# Substitutions in an antibody Fv modelled against a DUF4625 domain-containing protein

The target is a DUF4625 domain-containing protein from an Ignavibacteriota bacterium.

Target sequence: MKFVNFLLLFTFLLVTSCSNKPEPNLELFSPEAFAFDVGDYWEVNAEVYAKGFDYKESGDTVISKLVYWIDLVSPKGDTLKSIFDDSIEEYSNKVIPEMSLEAQLEIDTSYVKGNYKFIFNVKDDISKQKKSITAKFELE

Starting Fv, with each chain numbered sequentially: VH: QVQLQESGPGLVKPSETLSLTCSVSGASNIYSPSIWIRQPAGKGLEWIGRFLSEDNIDYNPSLRSRVTMSVDTSKNQFSLKLTSVTAADTAVYYCARGKGYRVNHYTIDYWGQGTLVTVSS VL: DIQMTQSPATLSASVGDRVSITCRASQSISSLLAWYQQKPGKAPKLLIYKASTLQSGVPSRFSGSGSGSEFTLTISSLQPDDFAIYYCQQDYSYPYTFGQGTKVEIK

In silico complex, binder last:
């Protein structure tokens, strides 16, 4: 009788912690980038989608926040770090499944023609998870 | 919303080192360009330097021999050191963040409140 | 260093006036120029970047024009809130120099 009571106490202590919230799993997908010649420079538009980022609740409001910064890789492989950055903070009455991460940048004619890459570096400011993805474009 | 706050001693003796820290909070991205600007009383603005990354730091050539900038991403802070100060270094010092619109070109869209540093005996 | 020269140094005007401030660069800076407003005891505030692009939240009475080495900030109808010091800054190459400032004051 005394051993059964002791075992029940130990099992109750072991089952006191539970989480109902799914684990965040930041994923990036569908990278696109396009450059077009506007005469004195190229205008480059780029877009990446994110999902699986975390959220927090404040009253009836769900808050999600991503921060991102972009590195530029030249045709020779040289990297200019952090040439663009932005953040998106969304307030909603329900969980946001996806965000679009956009960038518009100008590249002047001192840059050689060829194949370039944007590296999108994305941080979920709630979960602290980080991921990166590449969007390719050509300066013609 | 991004918020920037300068901190450090308001009084520095001649020949010593001026040391300031900028704390970045709110919707912050510490990977944005980190900038220092100063303004002597009743005078114009002087650009001090811009930190983009460990491999990409630009200093005003007039200050290059005396200035060091650094970033601590774990604390969301960036710092300024200016050595061998004189009365001419008395100014309001601003920390700031850059906004990129063209590769390798930035404007300044967020400024700290500024902190007065006086160089006096 | 690229020298930025503003004119006039001081501009006296009345509410409702159209005012213009000129900024000249010592070399071509393309359109890589910003305008800032600074009130006493405050940090500068960005008004215009890329010579003519209005920063979000800035009233439409502010406009910028120019390219190369000559640029203009215009306030189409001066308001009481516009009495301040205005600075241009080139974003072309470091050191990213500022003009010496233009004070806009009540006539």
């Amino acid at each position: 009788m005394k051993f059964v009571n002791f075992l029940l106490l130990f099992t109750f202590l072991l089952v006191t912690s539970c989480s109902n919230k799914p684990e965040p799993n930041l994923e990036l997908f569908s990278p696109e980038a396009f450059a077009f010649d506007v005469g004195d420079y190229w205008e480059v538009n780029a877009e990446v989608y994110a999902k699986g980022f975390d959220y927090k609740e404040s009253g009836d409001t769900v808050i999600s926040k991503l921060v991102y910064w972009i590195d530029l890789v030249s045709p020779k492989g040289d990297t200019l770090k952090s040439i663009f950055d932005d953040s998106i903070e969304e307030y909603s009455n329900k969980v946001i499944p996806e965000m679009s991460l956009e960038a518009q940048l100008e590249i002047d004619t001192s840059y050689v023609k060829g194949n370039y890459k944007f590296i999108f570096n994305v941080k979920d400011d709630i979960s602290k998870q980080k991921k990166s993805i590449t969007a390719k474009f050509e300066l013609e | 919303q991004v918020q920037l706050q300068e901190s450090g001693p308001g009084l520095v003796k001649p020949s010593e080192t001026l040391s300031l820290t900028c704390s970045v909070s709110g919707a912050s991205n510490i990977y944005s360009p980190s900038i220092w600007i100063r303004q002597p009383a009743g005078k114009g603005l002087e650009w001090i330097g811009r930190f983009l990354s460990e491999d990409n730091i630009d200093y005003n050539p007039s200050l290059r021999s005396r200035v060091t900038m650094s970033v601590d991403t774990s604390k969301n802070q960036f710092s300024l050191k200016l050595t061998s100060v004189t009365a001419a270094d008395t100014a309001v010092y601003y920390c700031a963040r850059g906004k990129g619109y063209r590769v390798n070109h930035y404007t300044i869209d967020y400024w700290g409140q500024g902190t007065l540093v006086t160089v006096s005996s | 260093d690229i020298q930025m020269t503003q004119s006039p140094a001081t501009l006296s005007a009345s509410v409702g006036d159209r005012v213009s401030i000129t900024c000249r660069a010592s070399q071509s800076i393309s359109s890589l120029l910003a305008w800032y407003q600074q009130k006493p005891g405050k940090a500068p505030k960005l008004l215009i970047y890329k010579a003519s692009t209005l920063q979000s939240g800035v009233p439409s009475r502010f406009s910028g024009s120019g390219s190369g080495s000559e640029f203009t900030l215009t306030i189409s109808s001066l308001q009481p809130d516009d009495f301040a010091i205005y600075y241009c800054q080139q974003d072309y190459s470091y050191p990213y120099t500022f003009g010496q400032g233009t004070k806009v004051e009540i006539k």

All structures and binding outcomes here are computer predictions, ranked by a model's score for the interface, and none is measured.

1. Heavy-chain G100→S/Y106→L, both in CDR-H3, is far inferior by the score to the parent, here the starting Fv. In the parent, G100 lies at the edge of contact with target I83, F84 and L105, and Y106 grazes target S82 and I83. The mutant has no reliable pose, so its contacts cannot be read. Either a hydroxyl beside hydrophobic target residues or the loss of an aromatic ring could be responsible.

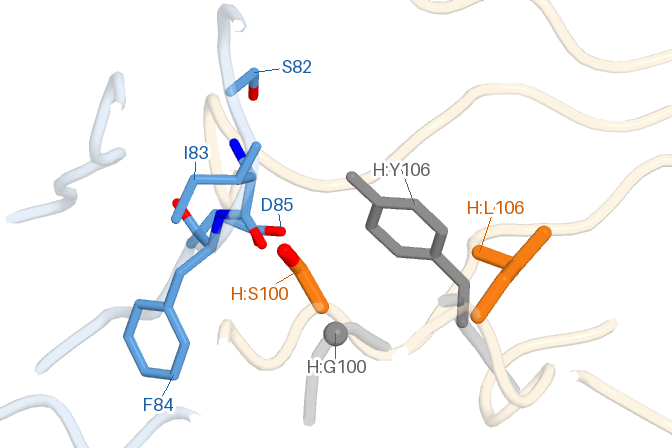
Heavy-chain G100→S/Y106→L is overlaid on the parent's pose near target S82, I83, F84 and D85, with old side chains gray, new ones orange and target residues blue. In every panel, a dashed line is a polar contact in that particular model; only those that persist from model to model count as bonds in the text.

2. Heavy-chain Y106→N is predicted to destabilize the complex severely. A small polar amide replaces the ring, and again the model cannot place the Fv with confidence. The light contact of Y106 with target S82 and I83 hardly accounts for so large an effect. The tyrosine may instead support the shape of CDR-H3.

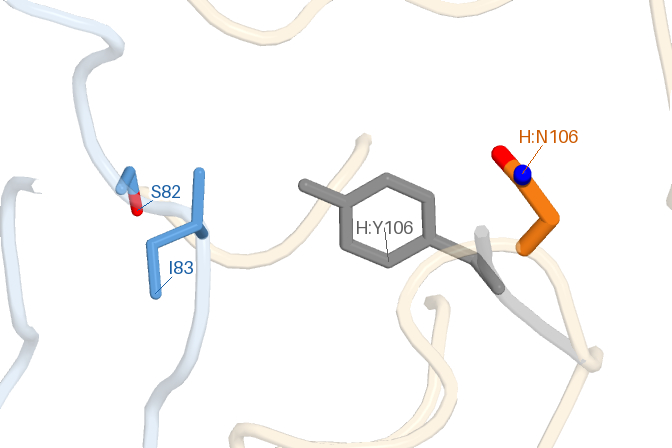
Heavy-chain Y106→N is overlaid on the parent's pose beside target S82 and I83.

3. Heavy-chain S28→N/V103→I is computed to be highly unfavorable. In CDR-H1, S28 only brushes target K65 and V67, whereas N28 packs against V67. In CDR-H3, I103 keeps the contacts of valine, resting against target L72, I83, I107 and Y111 and making a main-chain hydrogen bond with target E106. These contacts do not explain the decline. The hydrophobic site may have little room for an extra carbon, but neither substitution is tested alone.

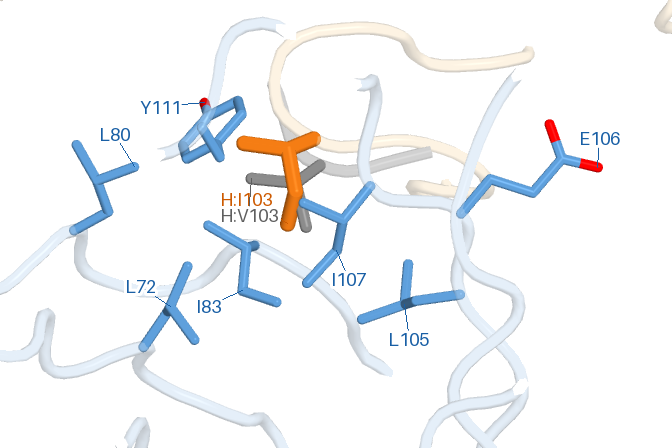
Heavy-chain V103→I is shown among target L72, L80, I83, L105, E106, I107 and Y111.

4. Heavy-chain Y106→L on its own is far inferior by the score. The marginal contact with target S82 and I83 gives way to a complex with no dependable pose. This substitution is thus enough to account for mutant 1, which leaves the effect of serine at heavy-chain position 100 unknown. Since both a hydrophobic and a polar replacement fare badly, position 106 probably needs the size or ring of tyrosine.

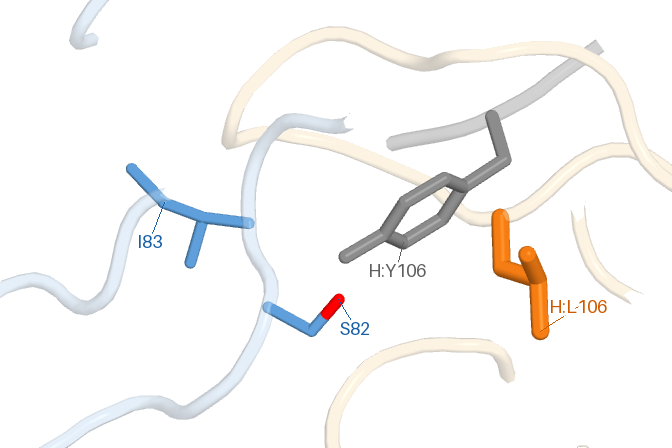
Heavy-chain Y106→L is shown beside target S82 and I83.

5. Heavy-chain R102→Y, in CDR-H3, is computed to be about neutral, and the parent is retained. R102 packs against target Y41 and E106 and forms a salt bridge with E106. Tyrosine gives up the salt bridge, keeps both packing contacts and adds target D108.

The pose also shifts. Heavy-chain D55 now packs against target K81, heavy-chain N56 hydrogen-bonds to the K81 backbone, and heavy-chain V103 reaches target L105. In exchange, heavy-chain G26, N29 and Y31 lose contacts with target K65, V67 and W69, respectively. The gains and losses appear to cancel.

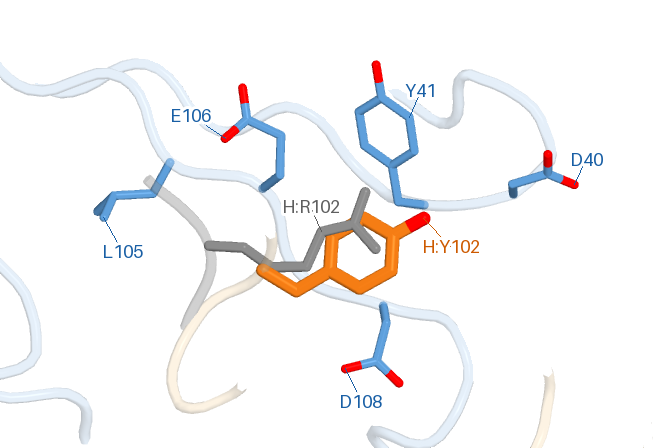
Heavy-chain R102→Y is shown with target D40, Y41, L105, E106 and D108.

6. For heavy-chain S28→V/Y101→N, the model predicts a large destabilization. In the parent, S28 lies just within reach of target K65 and V67, and Y101 of CDR-H3 pairs its backbone with that of target E106. The mutant yields no trustworthy pose. Asparagine could make the same backbone bond, so any harm at position 101 would more likely come from losing the ring. The loss of the S28 hydroxyl is also a candidate.

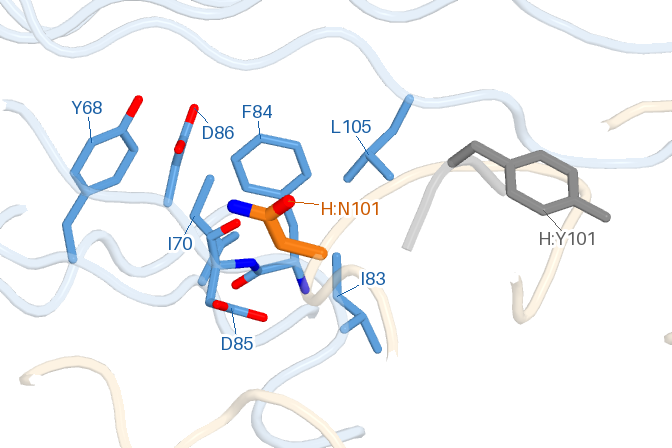
Heavy-chain Y101→N is overlaid on the parent's pose near target Y68, I70, I83, F84, D85, D86 and L105.

7. Heavy-chain L52→S/N56→S, in CDR-H2, is superior by the score and becomes the parent. Position 52 grazes target S82 as either leucine or serine, and position 56 has no persistent target contact in either form. The contacts therefore offer no explanation. Smaller polar side chains may let the loop settle more easily at the rim of the interface.

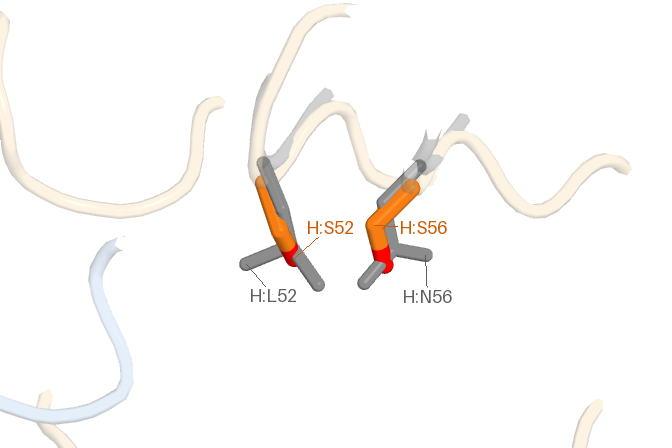
Heavy-chain L52→S/N56→S is shown with no target residue near enough to draw.

8. Heavy-chain S34→W with light-chain L32→F is computed to be strongly unfavorable. Position 34, in CDR-H1, stays out of steady contact with the target, while the new phenylalanine in CDR-L1 just reaches target E106.

The larger changes are elsewhere in CDR-H1. Heavy-chain Y31 loses its packing against target W69 and its backbone hydrogen bond to target S82, and instead lies against target K81. Heavy-chain N29 takes over the contacts with W69 and S82, and heavy-chain S32 loses its hydrogen bond to target D85. The bulky tryptophan plausibly displaces the loop, although it is not tested alone.

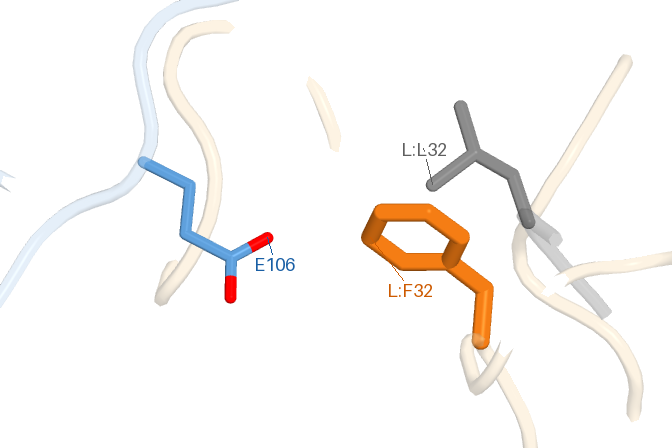
Light-chain L32→F is shown near target E106.

9. Light-chain Y94→V/Y96→L, in CDR-L3, is predicted to stabilize the complex and is carried forward. Neither position makes steady contact with the target before or after. The one gain is indirect, as heavy-chain V103 now also packs against target L105. CDR-L3 usually lies against CDR-H3, so replacing two rings with smaller aliphatic groups may let the heavy-chain loop seat more fully.

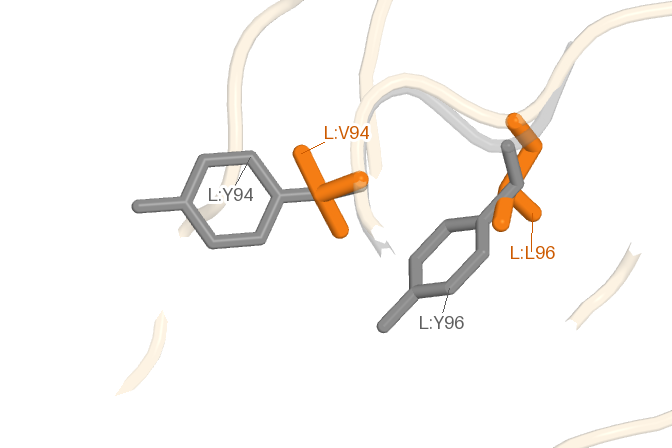
Light-chain Y94→V/Y96→L is shown with no target residue within drawing range.

10. Heavy-chain K99→Y with light-chain K50→R is far inferior by the score. In the current parent, K99 of CDR-H3 forms a salt bridge with target D86, whereas the uncharged tyrosine finds no steady partner. In CDR-L2, R50 preserves the salt bridge that lysine makes with target E106. Heavy-chain V103 also loses target L105, and heavy-chain N104 loses a hydrogen bond to target Y111. The pattern suggests that K99 helps hold CDR-H3 in place, though the two substitutions are not separated.

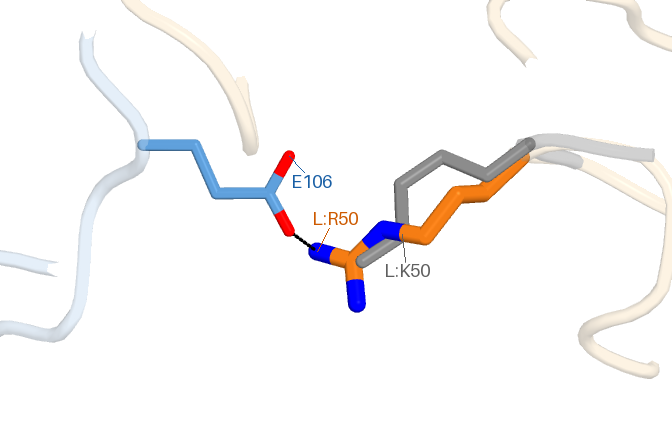
Light-chain K50→R is shown with target E106.

11. Heavy-chain Y31→V/R102→V is predicted to destabilize the complex greatly. In the parent, Y31 packs against target W69 and bonds through its backbone to target S82, while R102 lies against target Y41 and pairs with the charge of E106. The mutant cannot be placed reliably. Valine is short and uncharged, and probably lacks the reach of either original side chain, but the share due to each substitution is unknown.

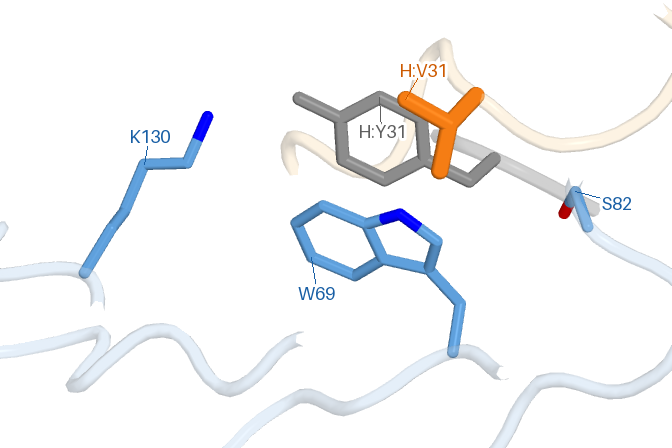
Heavy-chain Y31→V is shown near target W69, S82 and K130.

12. The model computes heavy-chain K99→R with light-chain K50→R to be unfavorable. R99 keeps the positive charge but loses the salt bridge with target D86. R50 retains its salt bridge with target E106, packs against that residue and adds a hydrogen bond to target Y41. Because the visible loss is at position 99, the D86 pairing may depend on the shape of lysine as well as its charge. However, R50 is present in both this mutant and mutant 10, so it may contribute to both declines.

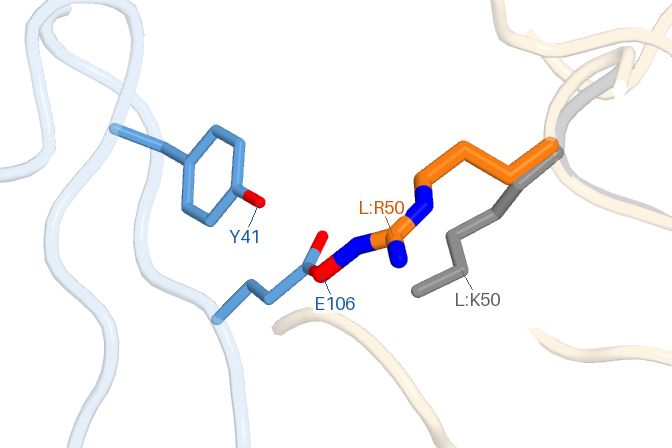
Light-chain K50→R is shown with target Y41 and E106.

13. Heavy-chain Y31→R/S52→N is inferior to the parent by the score. R31 preserves the packing against target W69 and the backbone hydrogen bond to target S82, but brings a positive charge close to target K130. N52 loses the faint contact of serine with S82. Repulsion from K130 is a plausible cost, although the asparagine may add to it.

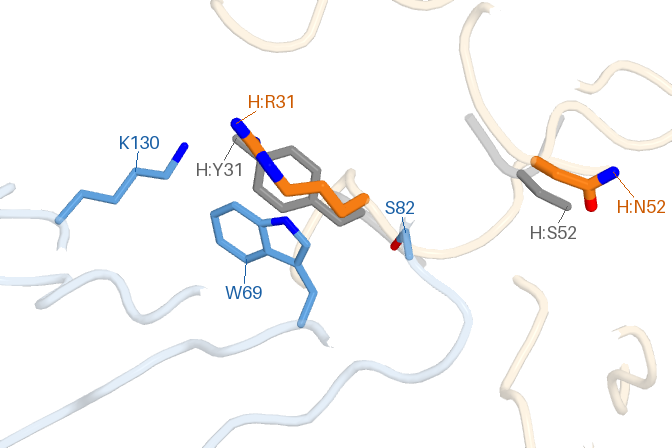
Heavy-chain Y31→R/S52→N is shown near target W69, S82 and K130.

14. Heavy-chain S53→D/R102→Y is computed to be very unfavorable. In the parent, S53 of CDR-H2 brushes target K81, and R102 makes its salt bridge with target E106. An aspartate might be expected to suit the nearby lysine, yet no credible pose emerges. R102→Y alone is about neutral in mutant 5, which points to the aspartate or to the combination. The parent has changed since that comparison, so the inference is tentative.

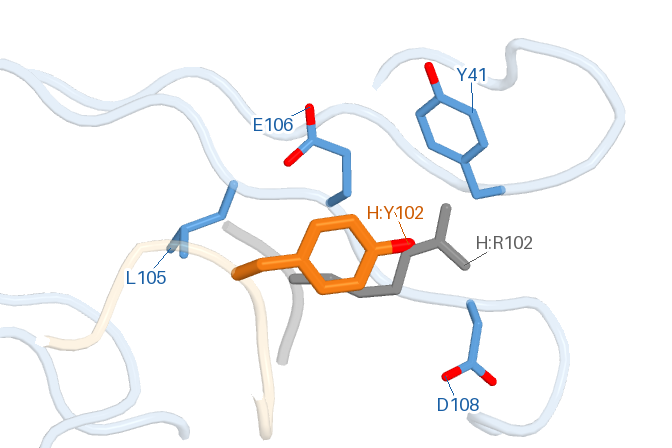
Heavy-chain R102→Y is shown with target Y41, L105, E106 and D108.

15. Heavy-chain G100→A is predicted to stabilize the complex, and this mutant becomes the parent. Glycine only skirts target I83, F84 and L105, whereas the alanine methyl group packs against F84. Heavy-chain N29 also gains a hydrogen bond to the backbone of target D86. As the sole substitution, alanine accounts for the gain, probably by filling a small hydrophobic gap and perhaps by stiffening CDR-H3.

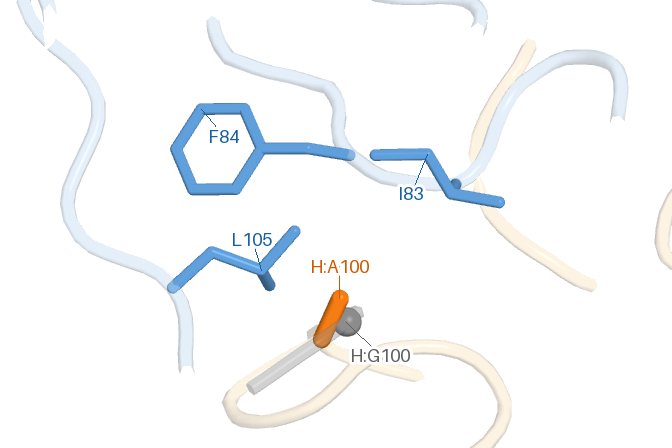
Heavy-chain G100→A is shown against target I83, F84 and L105.

16. Heavy-chain S52→L/A100→G, which restores two starting residues, is inferior by the score. G100 gives up the packing against target F84, and L52 has no steady target contact where serine grazes S82. Heavy-chain N29 loses its packing against target V67 and its hydrogen bonds to target D85 and the Y68 backbone. The result agrees with mutant 15 and suggests that CDR-H1 seats better when alanine is present, though the leucine may share the cost.

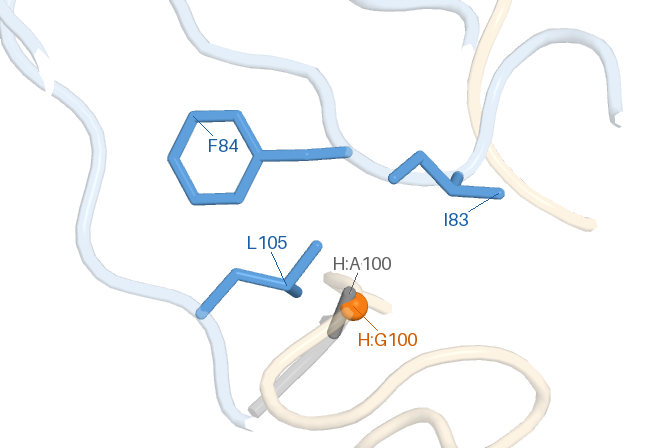
Heavy-chain A100→G is shown against target I83, F84 and L105.

The best design overall is mutant 15, which carries heavy-chain L52→S/N56→S/G100→A and light-chain Y94→V/Y96→L. It is far superior to the starting Fv by the score, and its interface is predicted with confidence.

Final Fv: VH: QVQLQESGPGLVKPSETLSLTCSVSGASNIYSPSIWIRQPAGKGLEWIGRFSSEDSIDYNPSLRSRVTMSVDTSKNQFSLKLTSVTAADTAVYYCARGKAYRVNHYTIDYWGQGTLVTVSS VL: DIQMTQSPATLSASVGDRVSITCRASQSISSLLAWYQQKPGKAPKLLIYKASTLQSGVPSRFSGSGSGSEFTLTISSLQPDDFAIYYCQQDYSVPLTFGQGTKVEIK

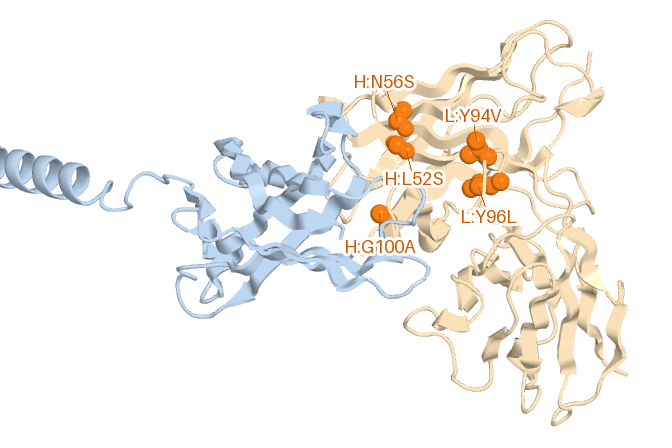
The final complex is shown with the target in pale blue, the Fv in pale orange and the side chains that differ from the start as orange spheres.

Against this target, the predictions favor an interface carried by CDR-H3 and CDR-H1. Heavy-chain Y101 and V103 pair their backbones with target E106, and the valine sits among target L72, I83, L105, I107 and Y111. Heavy-chain position 100 prefers alanine to glycine against target F84, and heavy-chain N104 hydrogen-bonds to target Y111. The acidic target residues are met by positive charges: heavy-chain K99 at D86, and heavy-chain R102 and light-chain K50 at E106. Of these, R102 can be exchanged for tyrosine with little predicted change in the starting Fv.

In CDR-H1, the favored design has an aromatic heavy-chain Y31 against target V67 and W69, flanked by small polar side chains. Heavy-chain S28 hydrogen-bonds to target K65 and D125, N29 to target D85 and the Y68 and D86 backbones, and S32 to D85. Away from the main contacts, smaller residues are favored as pairs, with serines at heavy-chain positions 52 and 56 and aliphatic groups at light-chain positions 94 and 96.

The predictions argue most directly against replacing heavy-chain Y106 with leucine or asparagine, despite its slight contact with the target. On the weaker evidence of paired substitutions, they also disfavor replacing heavy-chain S28, K99 or Y101, enlarging heavy-chain S34 or V103, introducing aspartate at heavy-chain position 53, and placing a positive charge at heavy-chain position 31 beside target K130.